# Nanobody mutations at the surface of a DUF3006 domain

The surface covered by the nanobody on this target, a DUF3006 domain-containing protein from Bacillota, consists of several strands rich in aromatic and aliphatic side chains, bordered by a short helix and by charged residues. All structures and effects described here are computed predictions, and none has been confirmed by experiment.

Target sequence: MKKYIIDRFEDIYAICEQEDQSFLHILRSKLPECIKEGDCIIEKEDGTFSIDVNEKLEREHRIREKMNHLFE

Starting nanobody (VHH): QVQLVESGGGLVQAGGSLRLSCAASGATFRLLLMTWFRQAPGKEREFVAAVDTRDGDPTYLPSVKGRFTISRDNAKNTVYLQMSSLKPEDTAVYYCGGNRRLILNDRNGGDYWGQGTQVTVSS

Modelled complex:
Amino acid sequence: MKKYIIDRFEDIYAICEQEDQSFLHILRSKLPECIKEGDCIIEKEDGTFSIDVNEKLEREHRIREKMNHLFE
Amino acid sequence: QVQLVESGGGLVQAGGSLRLSCAASGATFRLLLMTWFRQAPGKEREFVAAVDTRDGDPTYLPSVKGRFTISRDNAKNTVYLQMSSLKPEDTAVYYCGGNRRLILNDRNGGDYWGQGTQVTVSS
């Protein structure tokens, strides 16, 4: 099971960052319709993709904590 | 030892049709995504179409959508690209690619590649 972060979209492609910080192209048609930049996705055992809601929420939480420390 | 062999290219008048074939052999594993790319002289390789071999779900470059149809025949390990309403700008070498995953690498377009088949559309 592999995880990716949506960096940006280019026409029919999603440009996705993988765990080693390199980039891959995934066809937007193979991703959930509600996908957007910054989303975390999981490549499942059957090769399909889903949104990793927990990872997205944890990243947003970490960013908020860092911002709070900068202003405290 | 996976081999992909394209055929069906040729010279055709604008508005005409061609059917490209890509026969796959030598794989001991399933290719999940089969693709067609094309490259015109002096241009970068361009995605044309892909099919998910598990359910036949297709994806198309917007400029060919409605004119080209990708399909598969799993019994023959063959993928087809039916091209209709051909235009001079469709002139290119067409490459078949195969991927073990539903990921499309932009550098290669696939884990495996054929040698290409020339399509020339005259006006």
């Amino acid at each position: 099971m592999k995880k990716y972060i949506i960096d940006r979209f280019e026409d029919i492609y999603a440009i996705c960052e993988q765990e080693d910080q390199s980039f891959l192209h995934i066809l937007r048609s193979k991703l959930p319709e509600c996908i957007k930049e910054g989303d975390c996705i999981i490549e499942k055992e059957d090769g399909t993709f889903s949104i990793d809601v927990n990872e997205k929420l944890e990243r947003e939480h970490r960013i908020r904590e860092k911002m709070n420390h900068l202003f405290e | 030892q996976v081999q992909l062999v394209e055929s069906g290219g040729g010279l055709v008048q604008a508005g005409g049709s061609l059917r490209l074939s890509c026969a796959a052999s030598g794989a001991t594993f399933r290719l999940l995504l089969m693709t067609w790319f094309r490259q015109a002289p002096g241009k970068e390789r361009e995605f044309v179409a892909a099919v998910d071999t598990r359910d036949g779900d297709p994806t198309y470059l917007p400029s060919v959508k409605g004119r080209f149809t990708i399909s598969r025949d799993n019994a023959k390990n063959t993928v087809y690209l039916q091209m209709s309403s051909l235009k001079p700008e469709d002139t290119a070498v067409y490459y078949c690619g195969g991927n073990r995953r539903l990921i499309l690498n932009d550098r290669n377009g696939g884990d495996y590649w054929g040698q290409g088949t020339q399509v020339t559309v005259s006006s």

Numbering is sequential along each chain and follows no antibody scheme. In the starting design, CDR3 lies along the target's L24–L27 strand, with its I103 against the target's Y4, L24, I26 and F49. CDR2 meets the target's S29 and K30 and the D46 loop, while framework residues cover the target's I12. All mutations are in the nanobody, and each mutant is built on and compared with the best design so far.

## The H25–K30 stretch and the D46 loop

The first mutant is D57S/L104F. D57 in CDR2 forms a salt bridge with the target's K30, and L104 in CDR3 rests against the target's Y13 and L27 while hydrogen bonding to H25, backbone to backbone. Predicted binding is weaker, and the starting design is retained. The mutant cannot be placed reliably on the target, so the lost charge and the added bulk cannot be assessed separately.

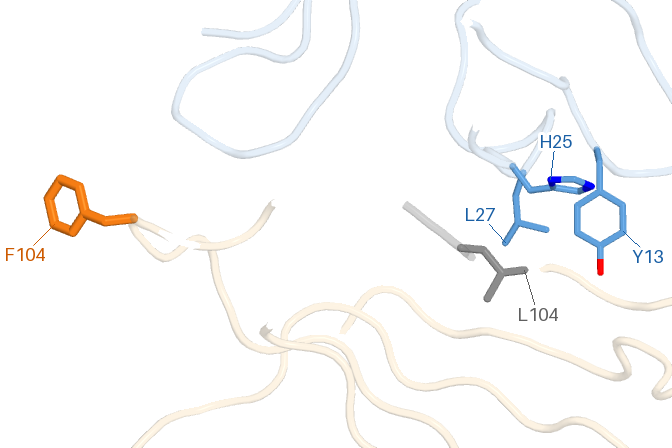
L104F overlaid on the earlier design's pose near Y13, H25 and L27, with the old side chain in gray, the new one in orange and target residues in blue. Dashes in these pictures mark polar contacts in a single prediction; only those that persist from model to model count as bonds in the text.

L32R replaces a CDR1 leucine that only grazes the target's D46. The mutation is predicted to be advantageous and is carried forward. R32 hydrogen bonds to the D46 backbone, and the neighboring L33 gains contact with the target's L27. Arginine's length and hydrogen bond donors probably suit this loop, whose backbone offers polar groups that a leucine side chain cannot use.

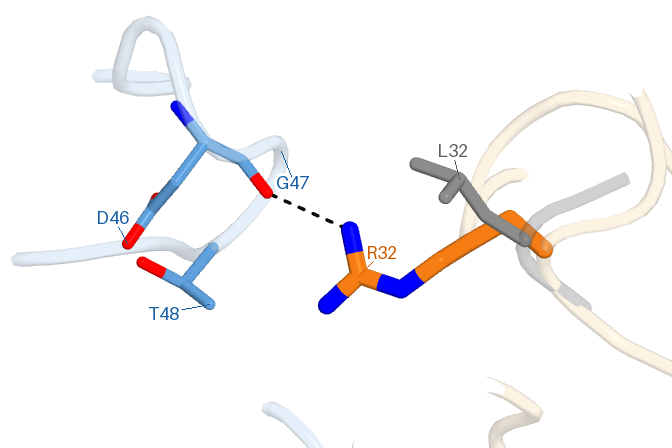
L32R beside the target's D46, G47 and T48.

D106S removes a negative charge from a CDR3 residue that now makes only marginal contact with the target's H25. It is predicted to be tolerated, with essentially no change, and is not adopted. S106 touches H25 just as lightly, which suggests that the carboxylate contributes little here.

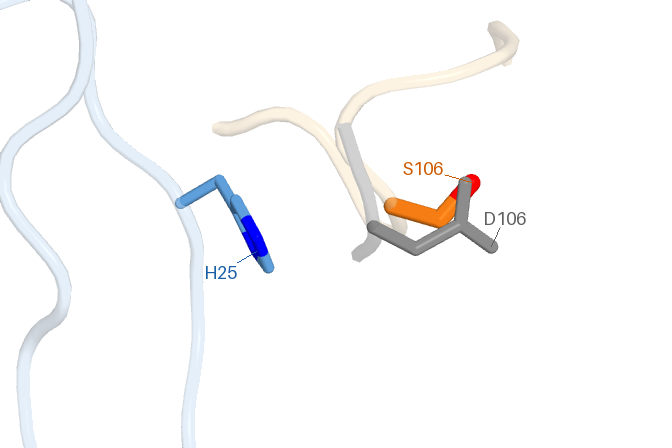
D106S beside the target's H25.

In T59K/L104S, the CDR2 threonine being replaced lies against the target's L27 and hydrogen bonds to S29, while L104 contacts the target's Y13 and the H25 backbone. The pair is predicted to be severely damaging and is discarded. No dependable binding mode emerges. Lysine could be repelled by the target's nearby K30, and serine offers little nonpolar surface to Y13, so either could be responsible.

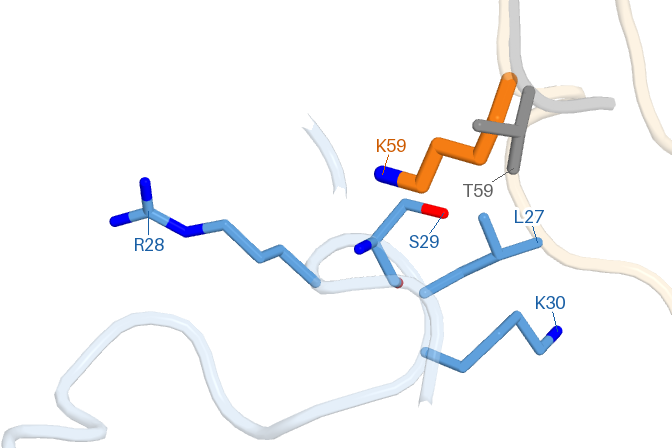
T59K overlaid on the earlier design's pose, with the target's L27, R28, S29 and K30.

L104F/N105R changes the same leucine together with N105, which brushes the target's F23, L24 and H25. Predicted binding is stronger, and this becomes the best design so far. F104 keeps the backbone hydrogen bond and spreads across Y13, H25 and L27, whereas R105 only skims F23 and L24. The nanobody's T59 also settles against the target's S29, and L33 loses L27. An aromatic ring plausibly covers this patch more fully, although the two mutations share the result. L104F also appears in the weaker first mutant, so its companions evidently matter.

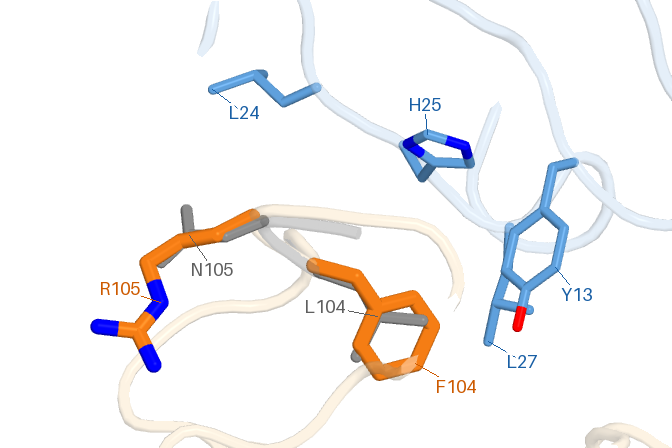
L104F/N105R with the target's Y13, L24, H25 and L27.

R32L restores the original leucine in place of the arginine bonded to the target's D46 backbone. It is predicted to weaken binding greatly, so R32 stays. The position of the nanobody becomes uncertain, supporting the inference that the hydrogen bond helps to fix its orientation.

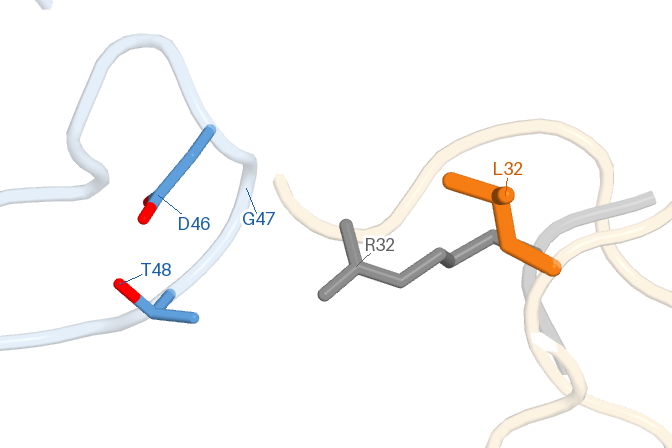
R32L overlaid on the earlier design's pose, with the target's D46, G47 and T48.

## CDR3 and the central strands

R101M/F104I alters two CDR3 residues. R101 hydrogen bonds to the target's Y4 and forms a salt bridge with E43, despite lying near the positively charged K2, and F104 covers the target's Y13, H25 and L27. Predicted binding is much weaker, and the mutant is set aside. It yields no trustworthy complex. Methionine cannot reproduce the polar bonds of arginine, and isoleucine lacks the ring, but their individual costs are unresolved.

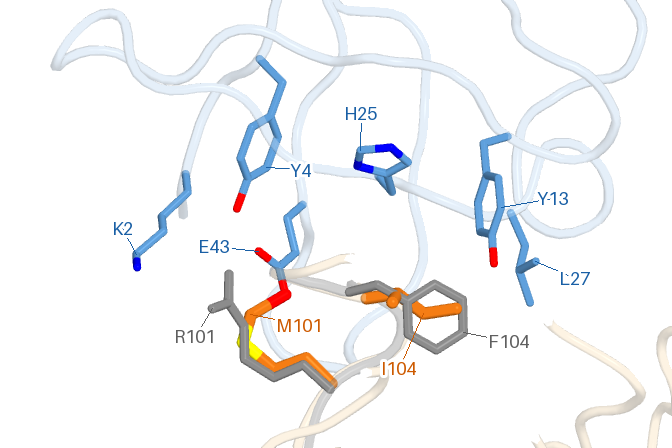
R101M/F104I with the target's K2, Y4, Y13, H25, L27 and E43.

F104V changes only the phenylalanine that spans the target's Y13, H25 and L27. The mutation is predicted to be damaging, and F104 is retained. V104 preserves the backbone hydrogen bond and still reaches Y13 and L27, but it no longer lies against H25, and T59 loses its close fit to the target's S29. Valine is probably too short to cover the whole patch.

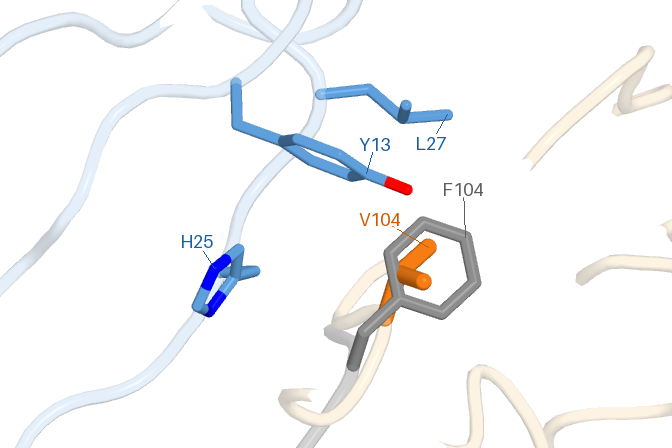
F104V with the target's Y13, H25 and L27.

D52Y/D57W/I103F introduces aromatic residues at three sites. D52 and D57 form salt bridges with the target's K30, and I103 sits among the target's Y4, L24, I26 and F49. The combination is predicted to weaken binding sharply and is dropped. No reliable arrangement of the chains is found. Loss of negative charge around K30 and crowding at the hydrophobic site are both plausible causes.

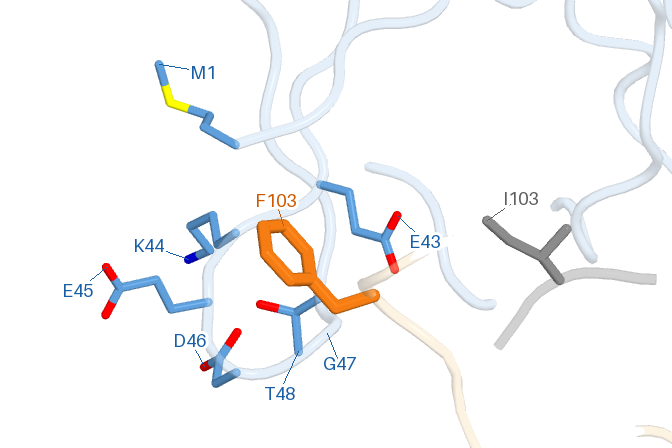
I103F overlaid on the earlier design's pose, with the target's M1 and E43 through T48.

R32I/F104A replaces the arginine bonded to the target's D46 backbone and the ring over Y13, H25 and L27. Predicted binding is far weaker, so neither mutation is kept. The docking is again uncertain. The result agrees with the single mutants R32L and F104V, since isoleucine has no side-chain donor and alanine is smaller even than valine.

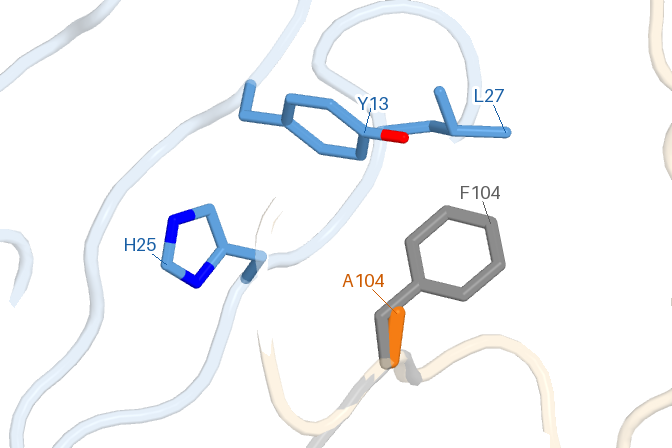
F104A with the target's Y13, H25 and L27.

## Around L24, H25 and L27

R105Y exchanges a CDR3 arginine that has only glancing contact with the target's F23 and L24. It is predicted to strengthen binding and enters the best design so far. Y105 rests against L24, and F104 gains a further hydrogen bond to H25 involving the backbone. In this setting, the flat ring probably makes better use of the nonpolar leucine than the flexible arginine does.

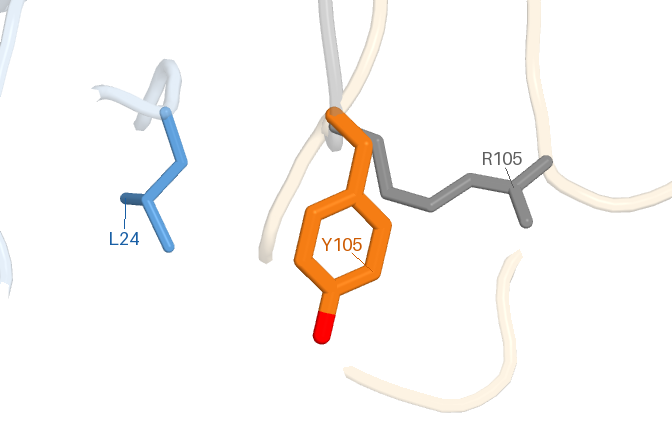
R105Y beside the target's L24.

D57N/Y105R removes the charge that pairs with the target's K30 and the ring that lies against L24. The pair is predicted to be damaging and is not retained. N57 scarcely reaches K30, and R105 makes only light contact with F23, L24 and H25. The extra bond from F104 to H25 disappears, as does contact between the nanobody's R107 and H25. Reversal of the preceding gain may explain part of the loss, leaving the share due to N57 unclear.

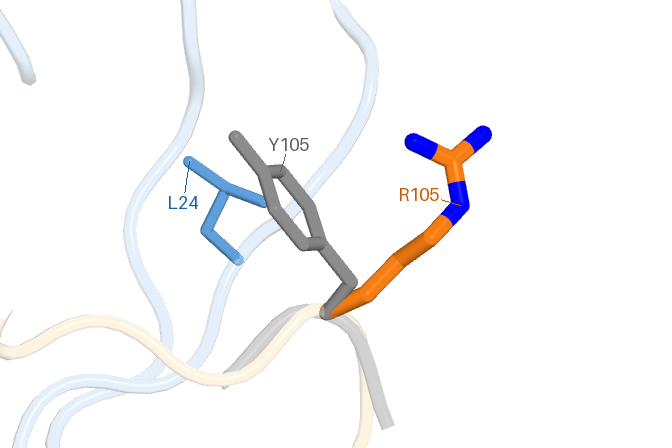
Y105R beside the target's L24.

D57S/Y105R/D106S again replaces the aspartate paired with the target's K30 and the tyrosine against L24, along with D106, which by now has no consistent target contact. Predicted binding is stronger, and all three mutations are carried forward. S57 hydrogen bonds to K30, R105 makes a backbone hydrogen bond with H25, and S106 touches H25 lightly. I103 gains contact with the target's Y4 and C16, and L33 regains L27, while F104 loses L27 and its extra bond to H25.

Each of these mutations has appeared earlier in a neutral or weaker mutant. A reasonable inference is that together they let CDR3 seat differently while serine keeps a polar link to K30, but none can be credited alone.

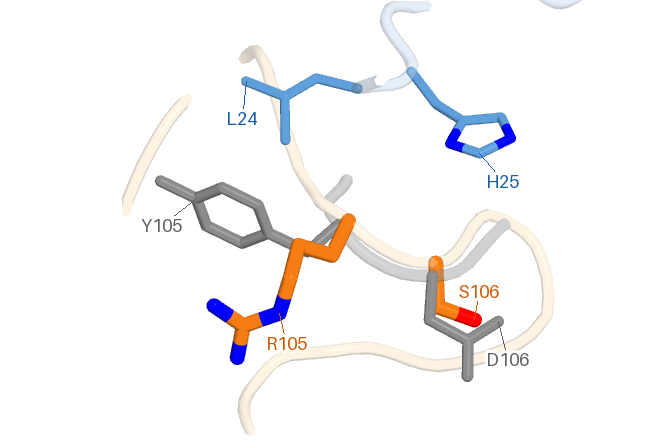
Y105R/D106S with the target's L24 and H25.

L33I substitutes an isomer for the CDR1 leucine that rests against the target's L27. The mutation is predicted to weaken binding, and leucine is kept. I33 hardly reaches L27, and R107 loses its close fit to the target's E10. Branching nearer the backbone probably places the nonpolar surface less well, although this does not directly explain the change at E10.

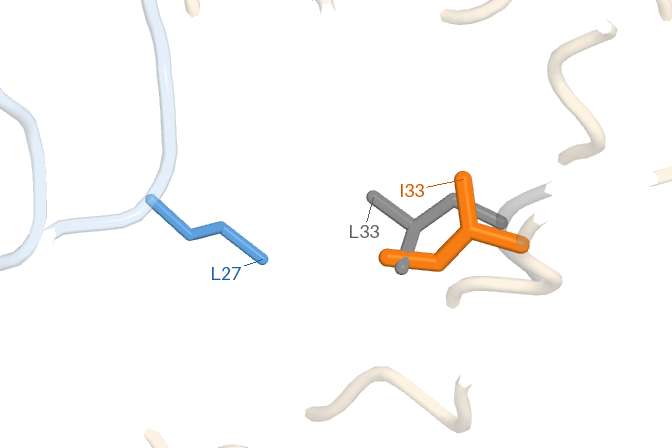
L33I beside the target's L27.

## The charged borders

R101Y replaces the arginine that bonds to the target's Y4 and E43 near K2. Predicted binding is much weaker, and R101 remains. Y101 makes no consistent target contact, and the links from L33 to L27, I103 to C16 and R105 to H25 are lost. New contacts from the nanobody's P62, L102 and F104 to the target's I12, F49 and L27, respectively, do not compensate. As R101M/F104I also suggests, the polar bonds of arginine appear to outweigh any repulsion from K2.

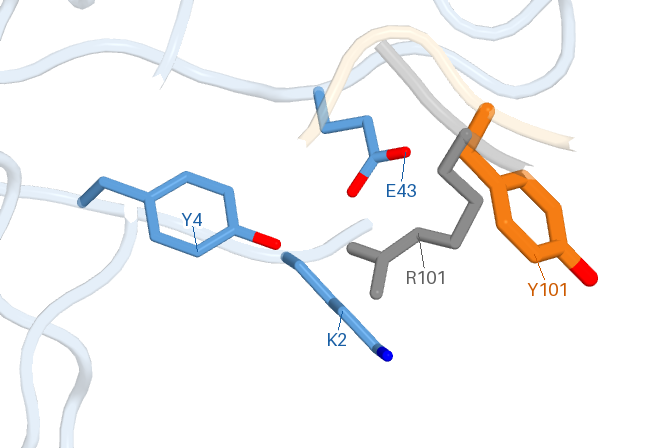
R101Y with the target's K2, Y4 and E43.

R107M changes a CDR3 arginine that lies against the target's E10, Y13 and H25, with a salt bridge to E10 and a backbone hydrogen bond with Y13. It is predicted to be highly damaging and is rejected. M107 retains the interactions with Y13 and H25 but loses E10. The surrounding contacts shift much as they do with R101Y, including the same losses at L33, I103 and R105. Because methionine preserves much of the nonpolar contact, the missing charge is the likely cause.

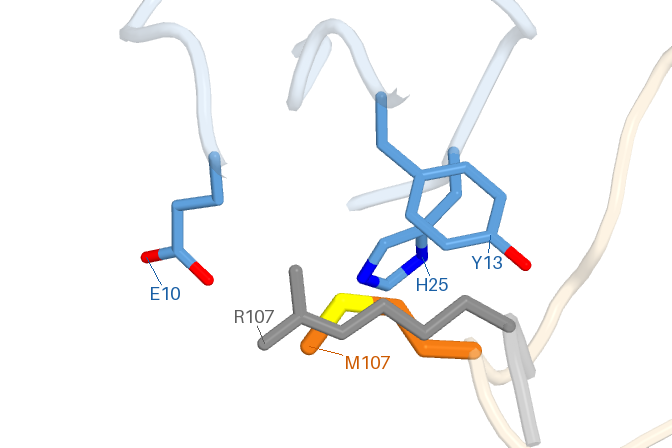
R107M with the target's E10, Y13 and H25.

R32L/L102P replaces the arginine bonded to the target's D46 backbone and a CDR3 leucine that lies against the target's K30. Predicted binding falls steeply, and the mutant is not adopted. The complex has no well-defined geometry. Proline may distort CDR3, but R32L alone is strongly unfavorable in an earlier design, so the effect of L102P remains unknown.

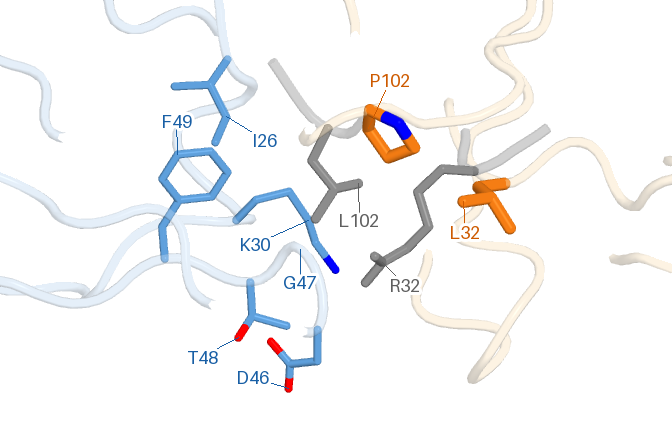
R32L/L102P overlaid on the earlier design's pose, with the target's I26, K30, D46, G47, T48 and F49.

## The complete interface

The best design overall is the one produced by D57S/Y105R/D106S, which differs from the start by L32R/D57S/L104F/N105R/D106S. Its predicted binding is much stronger than that of the starting nanobody, and its interface is modelled with confidence.

Final nanobody: QVQLVESGGGLVQAGGSLRLSCAASGATFRLRLMTWFRQAPGKEREFVAAVDTRDGSPTYLPSVKGRFTISRDNAKNTVYLQMSSLKPEDTAVYYCGGNRRLIFRSRNGGDYWGQGTQVTVSS

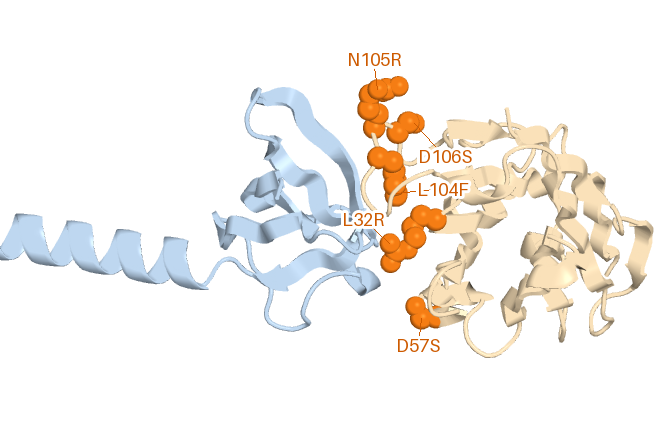
The whole final complex, with the target in pale blue, the nanobody in pale orange and side chains that differ from the start as orange spheres.

The predictions favor a nonpolar center held by polar contacts at its borders. In the center, the nanobody's I103 sits among the target's Y4, C16, L24, I26 and F49, and the framework residue F47 covers I12, Y13 and L27, although neither is tested alone. Position 104 favors a large ring over Y13 and H25, with its backbone paired to H25, and position 33 favors leucine against L27.

At the borders, the clearest predicted preferences are for arginine: R32 for the target's D46 backbone, R101 for Y4 and E43, and R107 for E10. The target's K30 is met by the acidic D52 and D55 and by S57, while T59 hydrogen bonds to the adjacent S29. Positions 57, 105 and 106 depend on context and are best judged together.

The predictions argue against nonpolar or aromatic replacements for the arginines at 32, 101 and 107, a small side chain at 104, and isoleucine at 33. Lysine at 59, aromatics at 52, 57 and 103, and proline at 102 also warrant caution, though they appear only in combined mutants.